# Antibody substitutions against a BspA family leucine-rich repeat protein

The target is a BspA family leucine-rich repeat surface protein from a Clostridiales bacterium.

Target sequence: MTEIPSNLFKYNTEVESFLSIFNSCESLKNIPRNLINNNSKIKDVRSMFYKCKELETIPIEIINKVMNGLIDYECMFYGCTKADNYNNLAEEFKKPY

Starting Fv, numbered sequentially along each chain: VH: QVQLQQSGPELVRPGASVKMSCKASGYDITKHGMHWVKQRPGQALEWIGMISLFYDKLTLNQKFRGKATLNVDKSSNTAYMQLSSLTSEDSAVYYCARDHARTLYWGQGTTLTVSS VL: DIQMTQSPASLSASVGETVTITCRASENIKKFLTWYQQKQGKSPQLLVYNAKNLLEGVPSRFSGSGSGTQFSLKINSLQPEDFGGYFCQHIDGNKVTFGGGTKLEVK

Modelled complex:
Amino acid sequence: MTEIPSNLFKYNTEVESFLSIFNSCESLKNIPRNLINNNSKIKDVRSMFYKCKELETIPIEIINKVMNGLIDYECMFYGCTKADNYNNLAEEFKKPY
Amino acid sequence: QVQLQQSGPELVRPGASVKMSCKASGYDITKHGMHWVKQRPGQALEWIGMISLFYDKLTLNQKFRGKATLNVDKSSNTAYMQLSSLTSEDSAVYYCARDHARTLYWGQGTTLTVSS
Amino acid sequence: DIQMTQSPASLSASVGETVTITCRASENIKKFLTWYQQKQGKSPQLLVYNAKNLLEGVPSRFSGSGSGTQFSLKINSLQPEDFGGYFCQHIDGNKVTFGGGTKLEVK
Repeated sequence: MTEIPSNLFKYNTEVESFLSIFNSCESLKNIPRNLINNNSKIKDVRSMFYKCKELETIPIEIINKVMNGLIDYECMFYGCTKADNYNNLAEEFKKPY
Repeated sequence: QVQLQQSGPELVRPGASVKMSCKASGYDITKHGMHWVKQRPGQALEWIGMISLFYDKLTLNQKFRGKATLNVDKSSNTAYMQLSSLTSEDSAVYYCARDHARTLYWGQGTTLTVSS
Repeated sequence: DIQMTQSPASLSASVGETVTITCRASENIKKFLTWYQQKQGKSPQLLVYNAKNLLEGVPSRFSGSGSGTQFSLKINSLQPEDFGGYFCQHIDGNKVTFGGGTKLEVK
């Protein structure tokens, strides 16, 4: 998978977990900034982009949403070391599980 | 809806052991850590430890090493805590609590009375 | 290990008064401070997460504030159902630290 459509989760309004769903998507270069905008019941995004090693940036909108909500986000971006803002992420995002 | 249903009250003699249960519904117990907490009457909460099959981790408060043993049974979606070598100091309400997003969601508590 | 110092340990107030309870962390915990209400004989109930965010359904007379090492829970215009126990909590990885608690009693 090299791209994620921005409306991929538009109709998944009842989903509570995106646990590991893009784990090791090693060709993924970008994440839409609005990917989870319609997912108000999300509680768990742990490891969602674990080892997505080709990611070029991590959207601040997603970072802020998961950090400000009642959402488990540990390990979400572990190994996304190519992303230009990886070093600025809180350590909880960058830990292995 | 997430719910934690704890086993009923226990009355035991000093020196015995007791095993308490915490049945989870509304989620898979293997996906979240389970904490255990002690509260003696009129006193503050005291963290006993946690077990997480998701992180493959078991951590006990040093005070409870040798006292408390934590387990999870995936097939019944139930967590267990065993307390050994009971004394009157172990008389308390014991809570299980599921961690989520740096918060705890609590069971109703199990009252343990250790009496001669 | 992180220590949480909660004050006051007990507090007497009348219905309609405004009260403030504080927690101090021994090191910077950013916004990761949680407040609970505990009625006598009952399990704790979540009020505030991430220092300032009210759980859905919690009355707006409750408010949390602070970051870093200093945190407060304020209850405006106390109602009869607000009397009881309150405590703060932090989870640092796999370890939990509780404040010592505050018993809020009717004057």

All structures, and all judgments of whether binding rises, falls or holds, are computed rather than measured.

## Round 1

VH F54→Y and VH A101→L alter two contact residues. F54 packs against target L19 and R46, while A101 lies against target L70 and I71 and hydrogen-bonds through its backbone to target D72. Carrying both, the Fv is probably a much weaker binder than the starting baseline. No reliable pose emerges; leucine may crowd the alanine's site, though either substitution could be responsible.

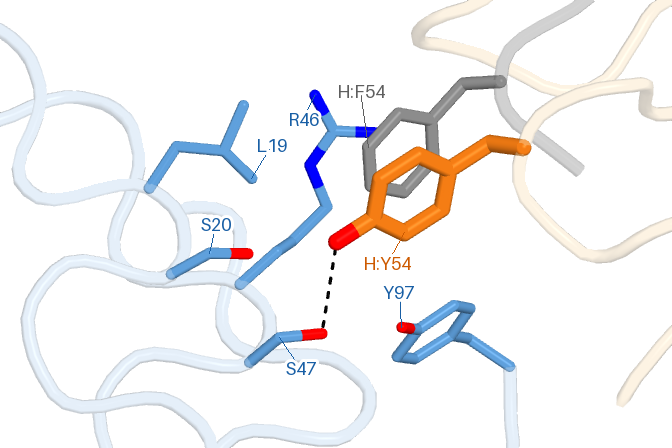
VH F54→Y near target L19, R46 and Y97, with the old side chain gray, the new one orange and target residues blue. These views use one predicted model apiece and draw its polar contacts as dashes; the discussion ignores those that don't recur across predictions.

## Round 2

VH F54→Y is combined with VH A101→N and VH R102→S, the last replacing a salt-bridge partner of target E92. This variant, set against the baseline, is predicted to bind far more weakly. Its position on the target is uncertain. Serine cannot form the salt bridge, and asparagine may suit the nonpolar surface of target L70 and I71 poorly.

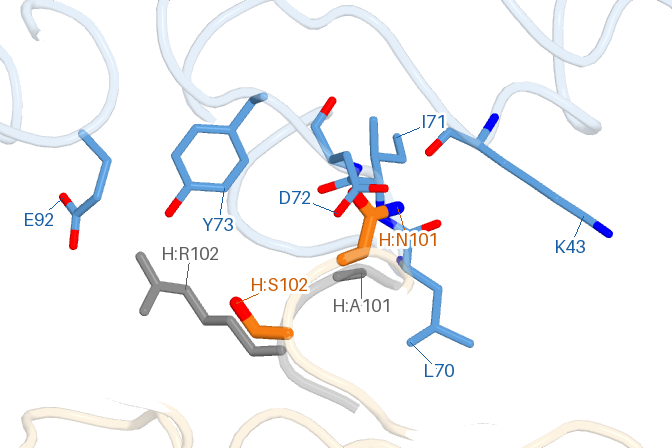
VH A101→N and R102→S, overlaid on the earlier pose, with target L70, I71, D72 and E92.

## Round 3

VH T103→G removes a side chain that grazes target L70, and VL N53→I replaces one that hydrogen-bonds to the backbone of target N68. The pair is thought to leave the Fv much less able to bind. The model finds no dependable pose. Isoleucine cannot make that hydrogen bond, and glycine may loosen CDR-H3.

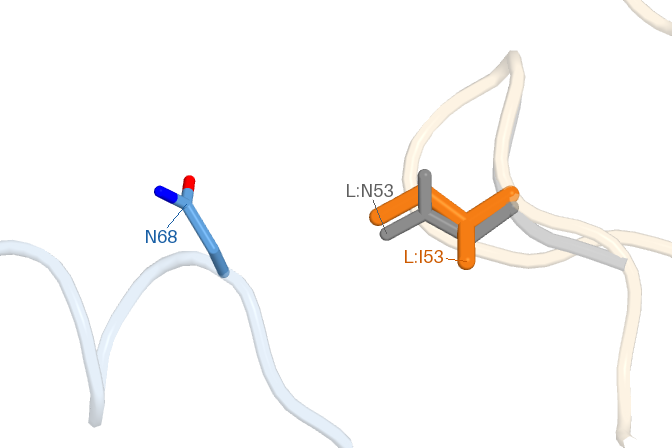
VL N53→I, overlaid on the earlier pose, with target N68.

## Round 4

VH F54→I and VH A101→V put branched side chains against the target's L19/R46 and L70/I71 patches, respectively. Under these substitutions, predicted binding is far worse. The complex cannot be placed with confidence, which suggests that nonpolar character alone is insufficient at one or both sites.

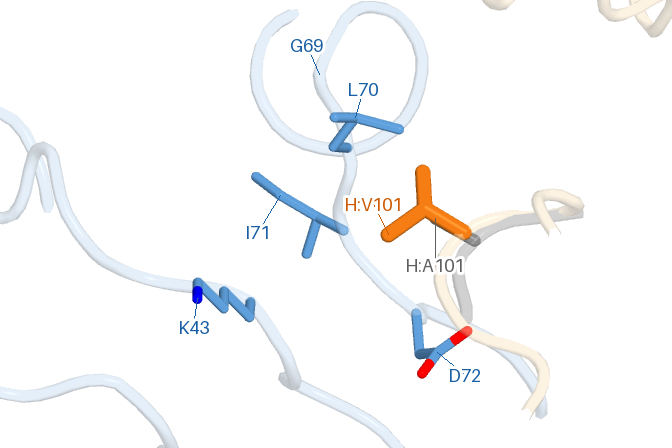
VH A101→V, overlaid on the earlier pose, with target L70, I71 and D72.

## Round 5

VH R102→T, VL N50→W and VL L55→P come together. R102 pairs with target E92, N50 skims target M67, N68 and G69, and L55 brushes target L70. Carrying all three, the Fv is probably a much weaker binder. No credible pose remains, and the lost charge, tryptophan's bulk and proline's rigidity are all plausible causes.

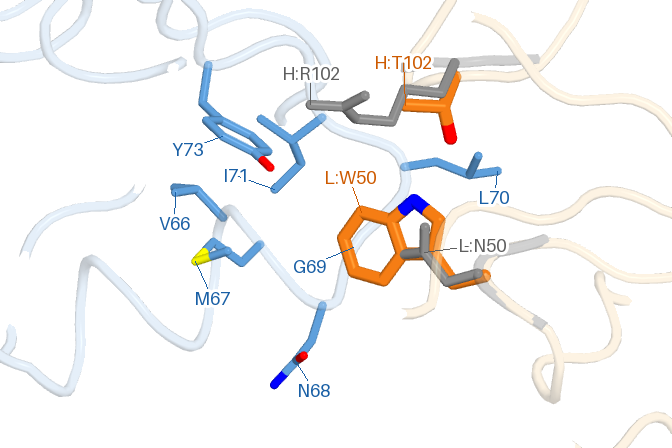
VL N50→W and VH R102→T, overlaid on the earlier pose, with target M67, N68, G69 and Y73.

## Round 6

VH Y105→T replaces a marginal contact with target L70, and VL K95→Q changes a residue with no lasting target contact. This variant is predicted to be a stronger binder than the baseline and takes its place. Neither new residue steadily touches the target, so the contacts do not explain the gain.

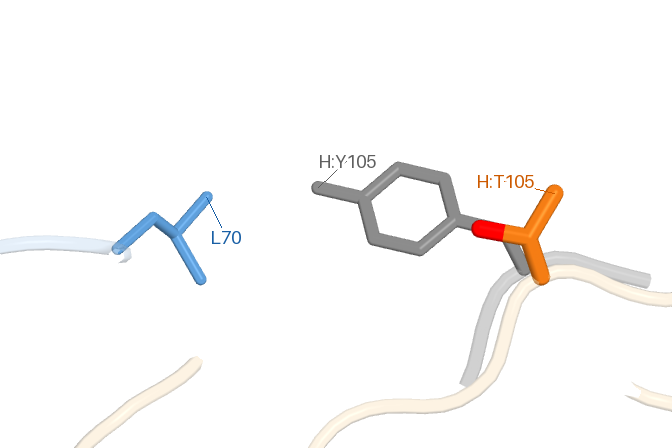
VH Y105→T beside target L70.

## Round 7

VH Y55→S shortens a residue now only lightly touching target R46, E74, C75 and Y97, while VH A101→D adds a charge beside target L70, I71 and D72. The pair is thought to leave the Fv far less able to bind. The pose is unresolved. Aspartate could repel target D72, although the lost tyrosine ring may also matter.

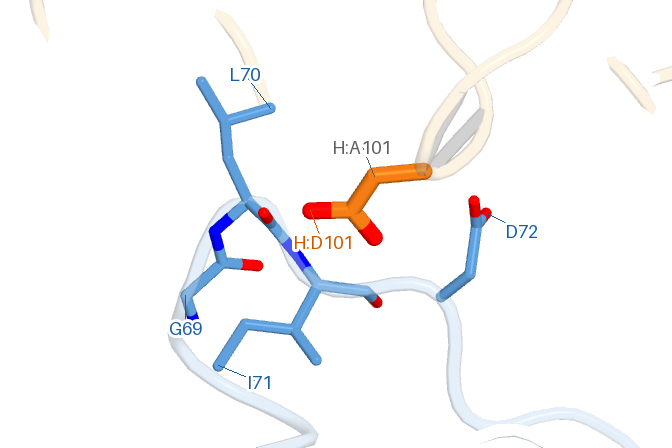
VH A101→D, overlaid on the earlier pose, with target L70, I71 and D72.

## Round 8

VH H32→L alters a faint contact with target R46 and D72, and VH T103→Y enlarges one with target L70. Under these substitutions, computed binding is much worse. No trustworthy pose is obtained. Leucine may suit its charged neighbours poorly, or tyrosine may be too large for the base of CDR-H3.

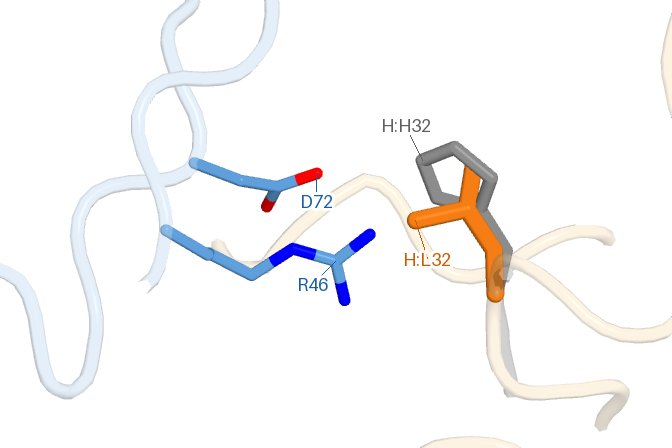
VH H32→L, overlaid on the earlier pose, with target R46 and D72.

## Round 9

VL F32→T removes a ring that grazes target Y73 and E92. Carrying it, the Fv is probably a stronger binder, and it becomes the baseline. Threonine makes no steady contact. VH R102 trades its salt bridge with target E92 for packing on target Y73, and VL K31 loses a hydrogen bond to the target M67 backbone. These shifts offer no clear reason for the improvement.

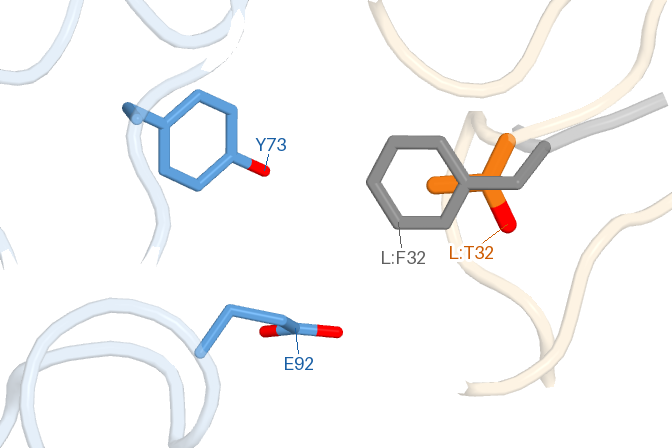
VL F32→T with target Y73 and E92.

## Round 10

VH S52→D, VL T32→F and VL G93→R change three residues lacking steady target contacts, with the second restoring the original phenylalanine. This variant, set against the baseline, is predicted to bind more strongly, and all three are kept.

VL R93 forms a salt bridge with target E74 and a hydrogen bond to the target P96 backbone. VL F32 packs against target E92, while VH D52 stays out of contact. VH R102 leaves target Y73 and also pairs with E74, and VH Y55 replaces VH F54 against target Y97. Two arginines engaging one glutamate plausibly contribute to the gain.

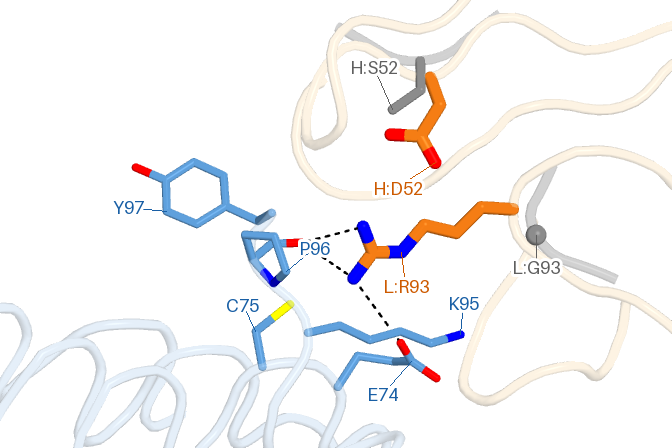
VL G93→R and VH S52→D, with the old binder overlaid on the new pose, near target E74, K95, P96 and Y97.

## Round 11

VH F54→R, VL L55→F and VL R93→L alter the packing on target L19 and R46, a slight contact with target L70, and the bonds to target E74 and P96, respectively. The combination is thought to leave the Fv much less able to bind. No convincing pose results. Arginine may repel target R46, and leucine can make neither of R93's polar bonds.

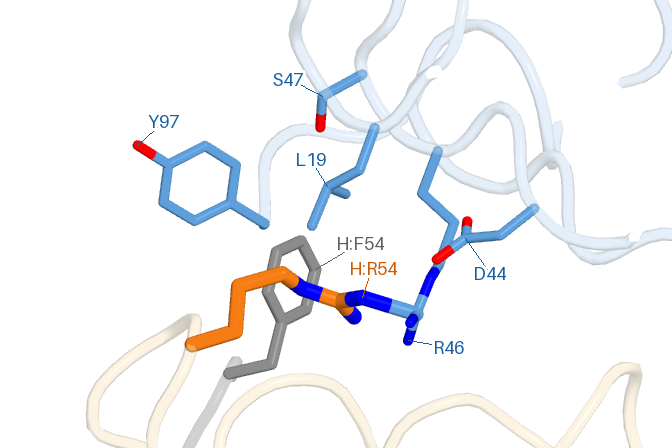
VH F54→R with target L19, D44, R46 and Y97.

## Round 12

VL R93→G alone reverts the residue bonded to target E74 and P96. Under this substitution, predicted binding is worse. Glycine makes no steady contact, which supports a contribution from the arginine itself in round 10. R93 stays.

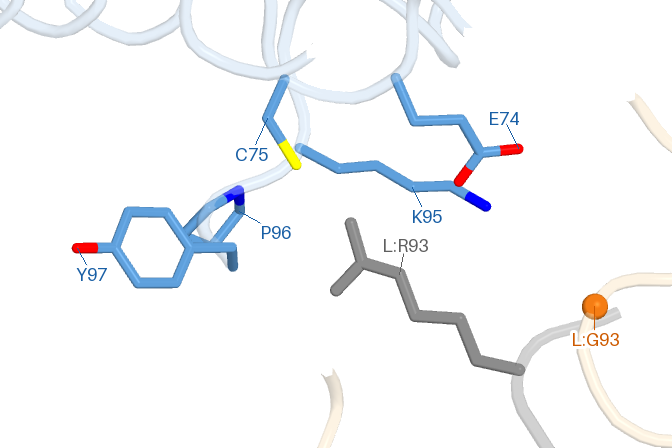
VL R93→G with target E74, K95 and P96.

## Round 13

VH K57→R, VL I91→R and VL D92→N change residues with no persistent target contact. Carrying them, the Fv is probably a stronger binder, and it becomes the baseline. Only VH R57 reaches the target, brushing its Y97. VH F54 regains packing on that tyrosine, VH H100 loses packing on target L70, and VL R93 approaches the like-charged target K95. The added positive charge may favor binding near target E74 and E92, but no single substitution can be credited.

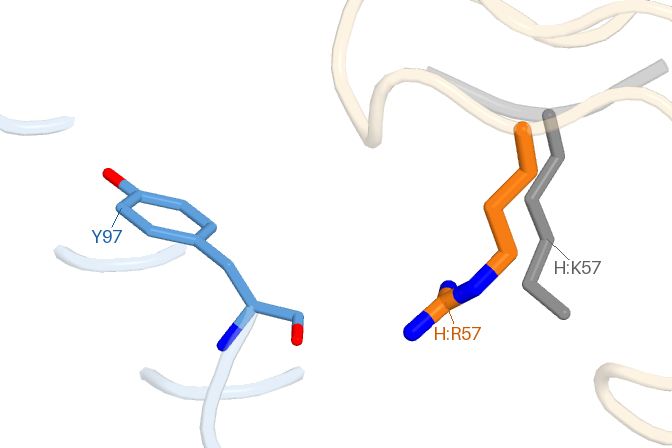
VH K57→R beside target Y97.

## Round 14

VH T103→V replaces the hydroxyl with a methyl on a residue grazing target L70. This variant is predicted to bind about as well as the baseline, which is retained. Valine packs against that leucine, but the closer nonpolar contact apparently adds little.

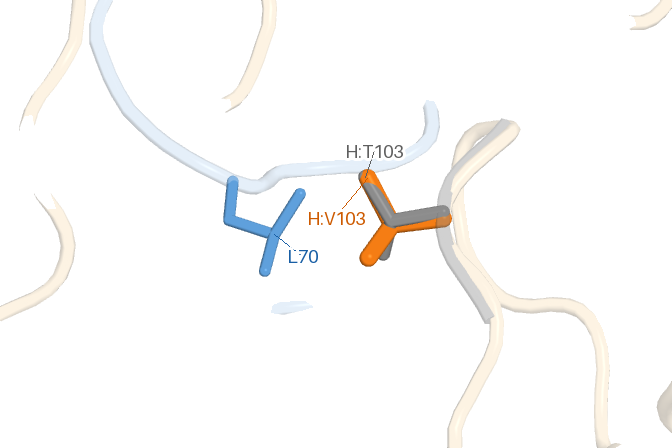
VH T103→V beside target L70.

## Round 15

VH H100→Y, VL N50→Q and VL R93→K are made together. H100 packs on target K43 and hydrogen-bonds to the backbones of target K43 and L70. N50 skims target G69, and R93 bonds to target E74 and P96 while lying along target K95. The set is thought to leave the Fv far less able to bind.

Y100 keeps both hydrogen bonds and adds packing on target L70 and D72, while Q50 remains peripheral. K93 only packs on target Y97, a contact that VH F54 loses. Lysine's failure to reproduce arginine's bonds is a likely cause, though it is not isolated.

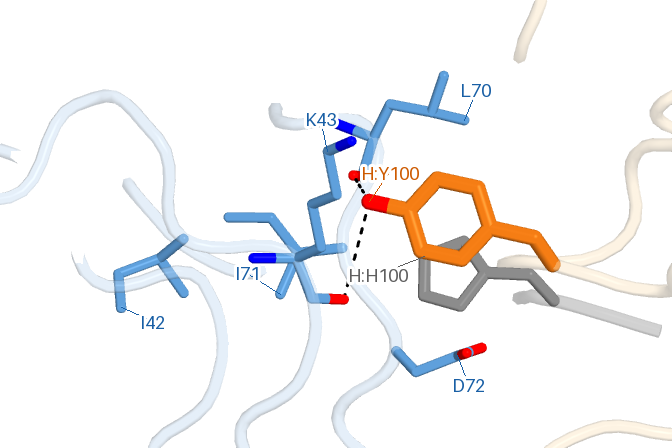
VH H100→Y with target K43, L70, I71 and D72.

## Round 16

VH F54→M replaces the ring packed against target L19, R46 and Y97. Under this substitution alone, computed binding is far worse. Methionine keeps the first two contacts but loses the third, suggesting that a flexible chain fills this site less well than a flat ring.

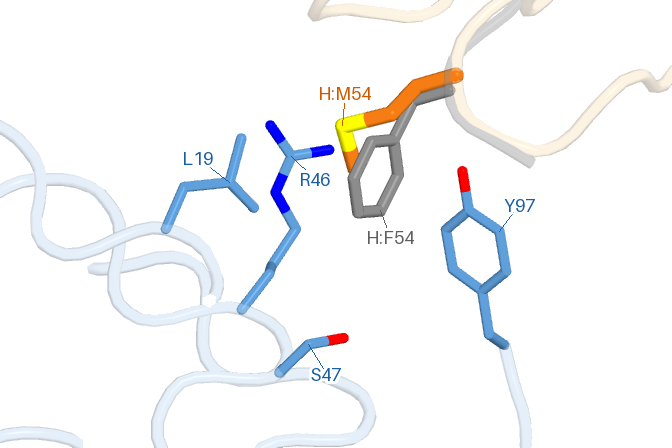
VH F54→M with target L19, R46 and Y97.

## Round 17

VL R93→S shortens the side chain that engages target E74, K95 and P96. Carrying it, the Fv is probably a much weaker binder. Serine makes no steady contact, and VH F54 loses its packing on target Y97. As with glycine, leucine and lysine, the likely deficit is arginine's long reach and its ability to bond to two partners at once.

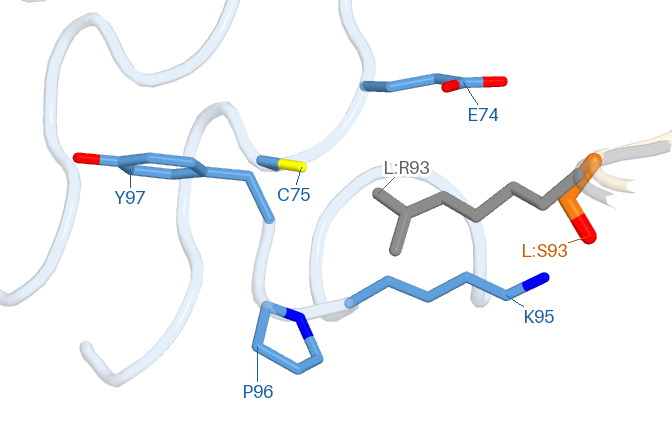
VL R93→S with target E74, K95, P96 and Y97.

## Best design and interface preferences

The round 13 design is the best overall, with a confidently modelled interface and predicted binding far better than at the start. It carries VH S52→D, K57→R and Y105→T, and VL I91→R, D92→N, G93→R and K95→Q.

Final sequence: VH: QVQLQQSGPELVRPGASVKMSCKASGYDITKHGMHWVKQRPGQALEWIGMIDLFYDRLTLNQKFRGKATLNVDKSSNTAYMQLSSLTSEDSAVYYCARDHARTLTWGQGTTLTVSS VL: DIQMTQSPASLSASVGETVTITCRASENIKKFLTWYQQKQGKSPQLLVYNAKNLLEGVPSRFSGSGSGTQFSLKINSLQPEDFGGYFCQHRNRNQVTFGGGTKLEVK

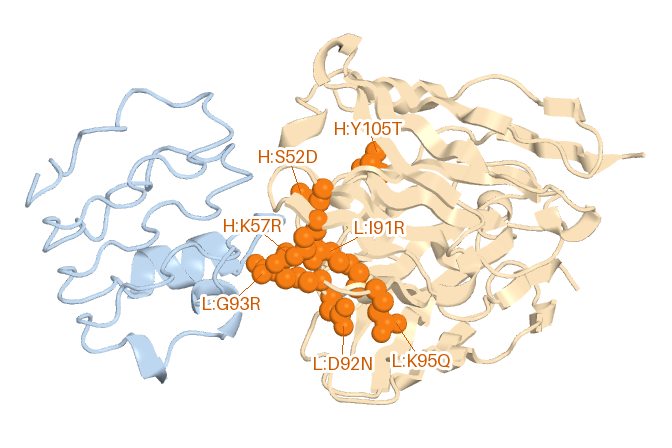
The final complex, with the target pale blue, the binder pale orange and side chains that differ from the start as orange spheres.

The predictions most clearly favor arginine at VL 93, bridging target E74 and the P96 backbone, and phenylalanine at VH 54, against target L19, R46 and Y97. Single substitutions support both.

Support elsewhere comes from modelled contacts and combined substitutions. The target's acidic residues take positive partners, with VH R102 at E74 and VL K30 at E92, where VL F32 also packs. The target's K43 and G69–D72 region accommodates hydrogen-bonding VH H100, small VH A101 and aromatic VL Y49. VH K31, VH Y55 and VL K31 complete the interface at target L19/R46, Y97 and M67, respectively.

The predictions argue against replacing VL R93, even with lysine, or VH F54, and more tentatively against enlarging VH A101 or removing the charge of VH R102. Extra packing on target L70 brings no predicted benefit by itself.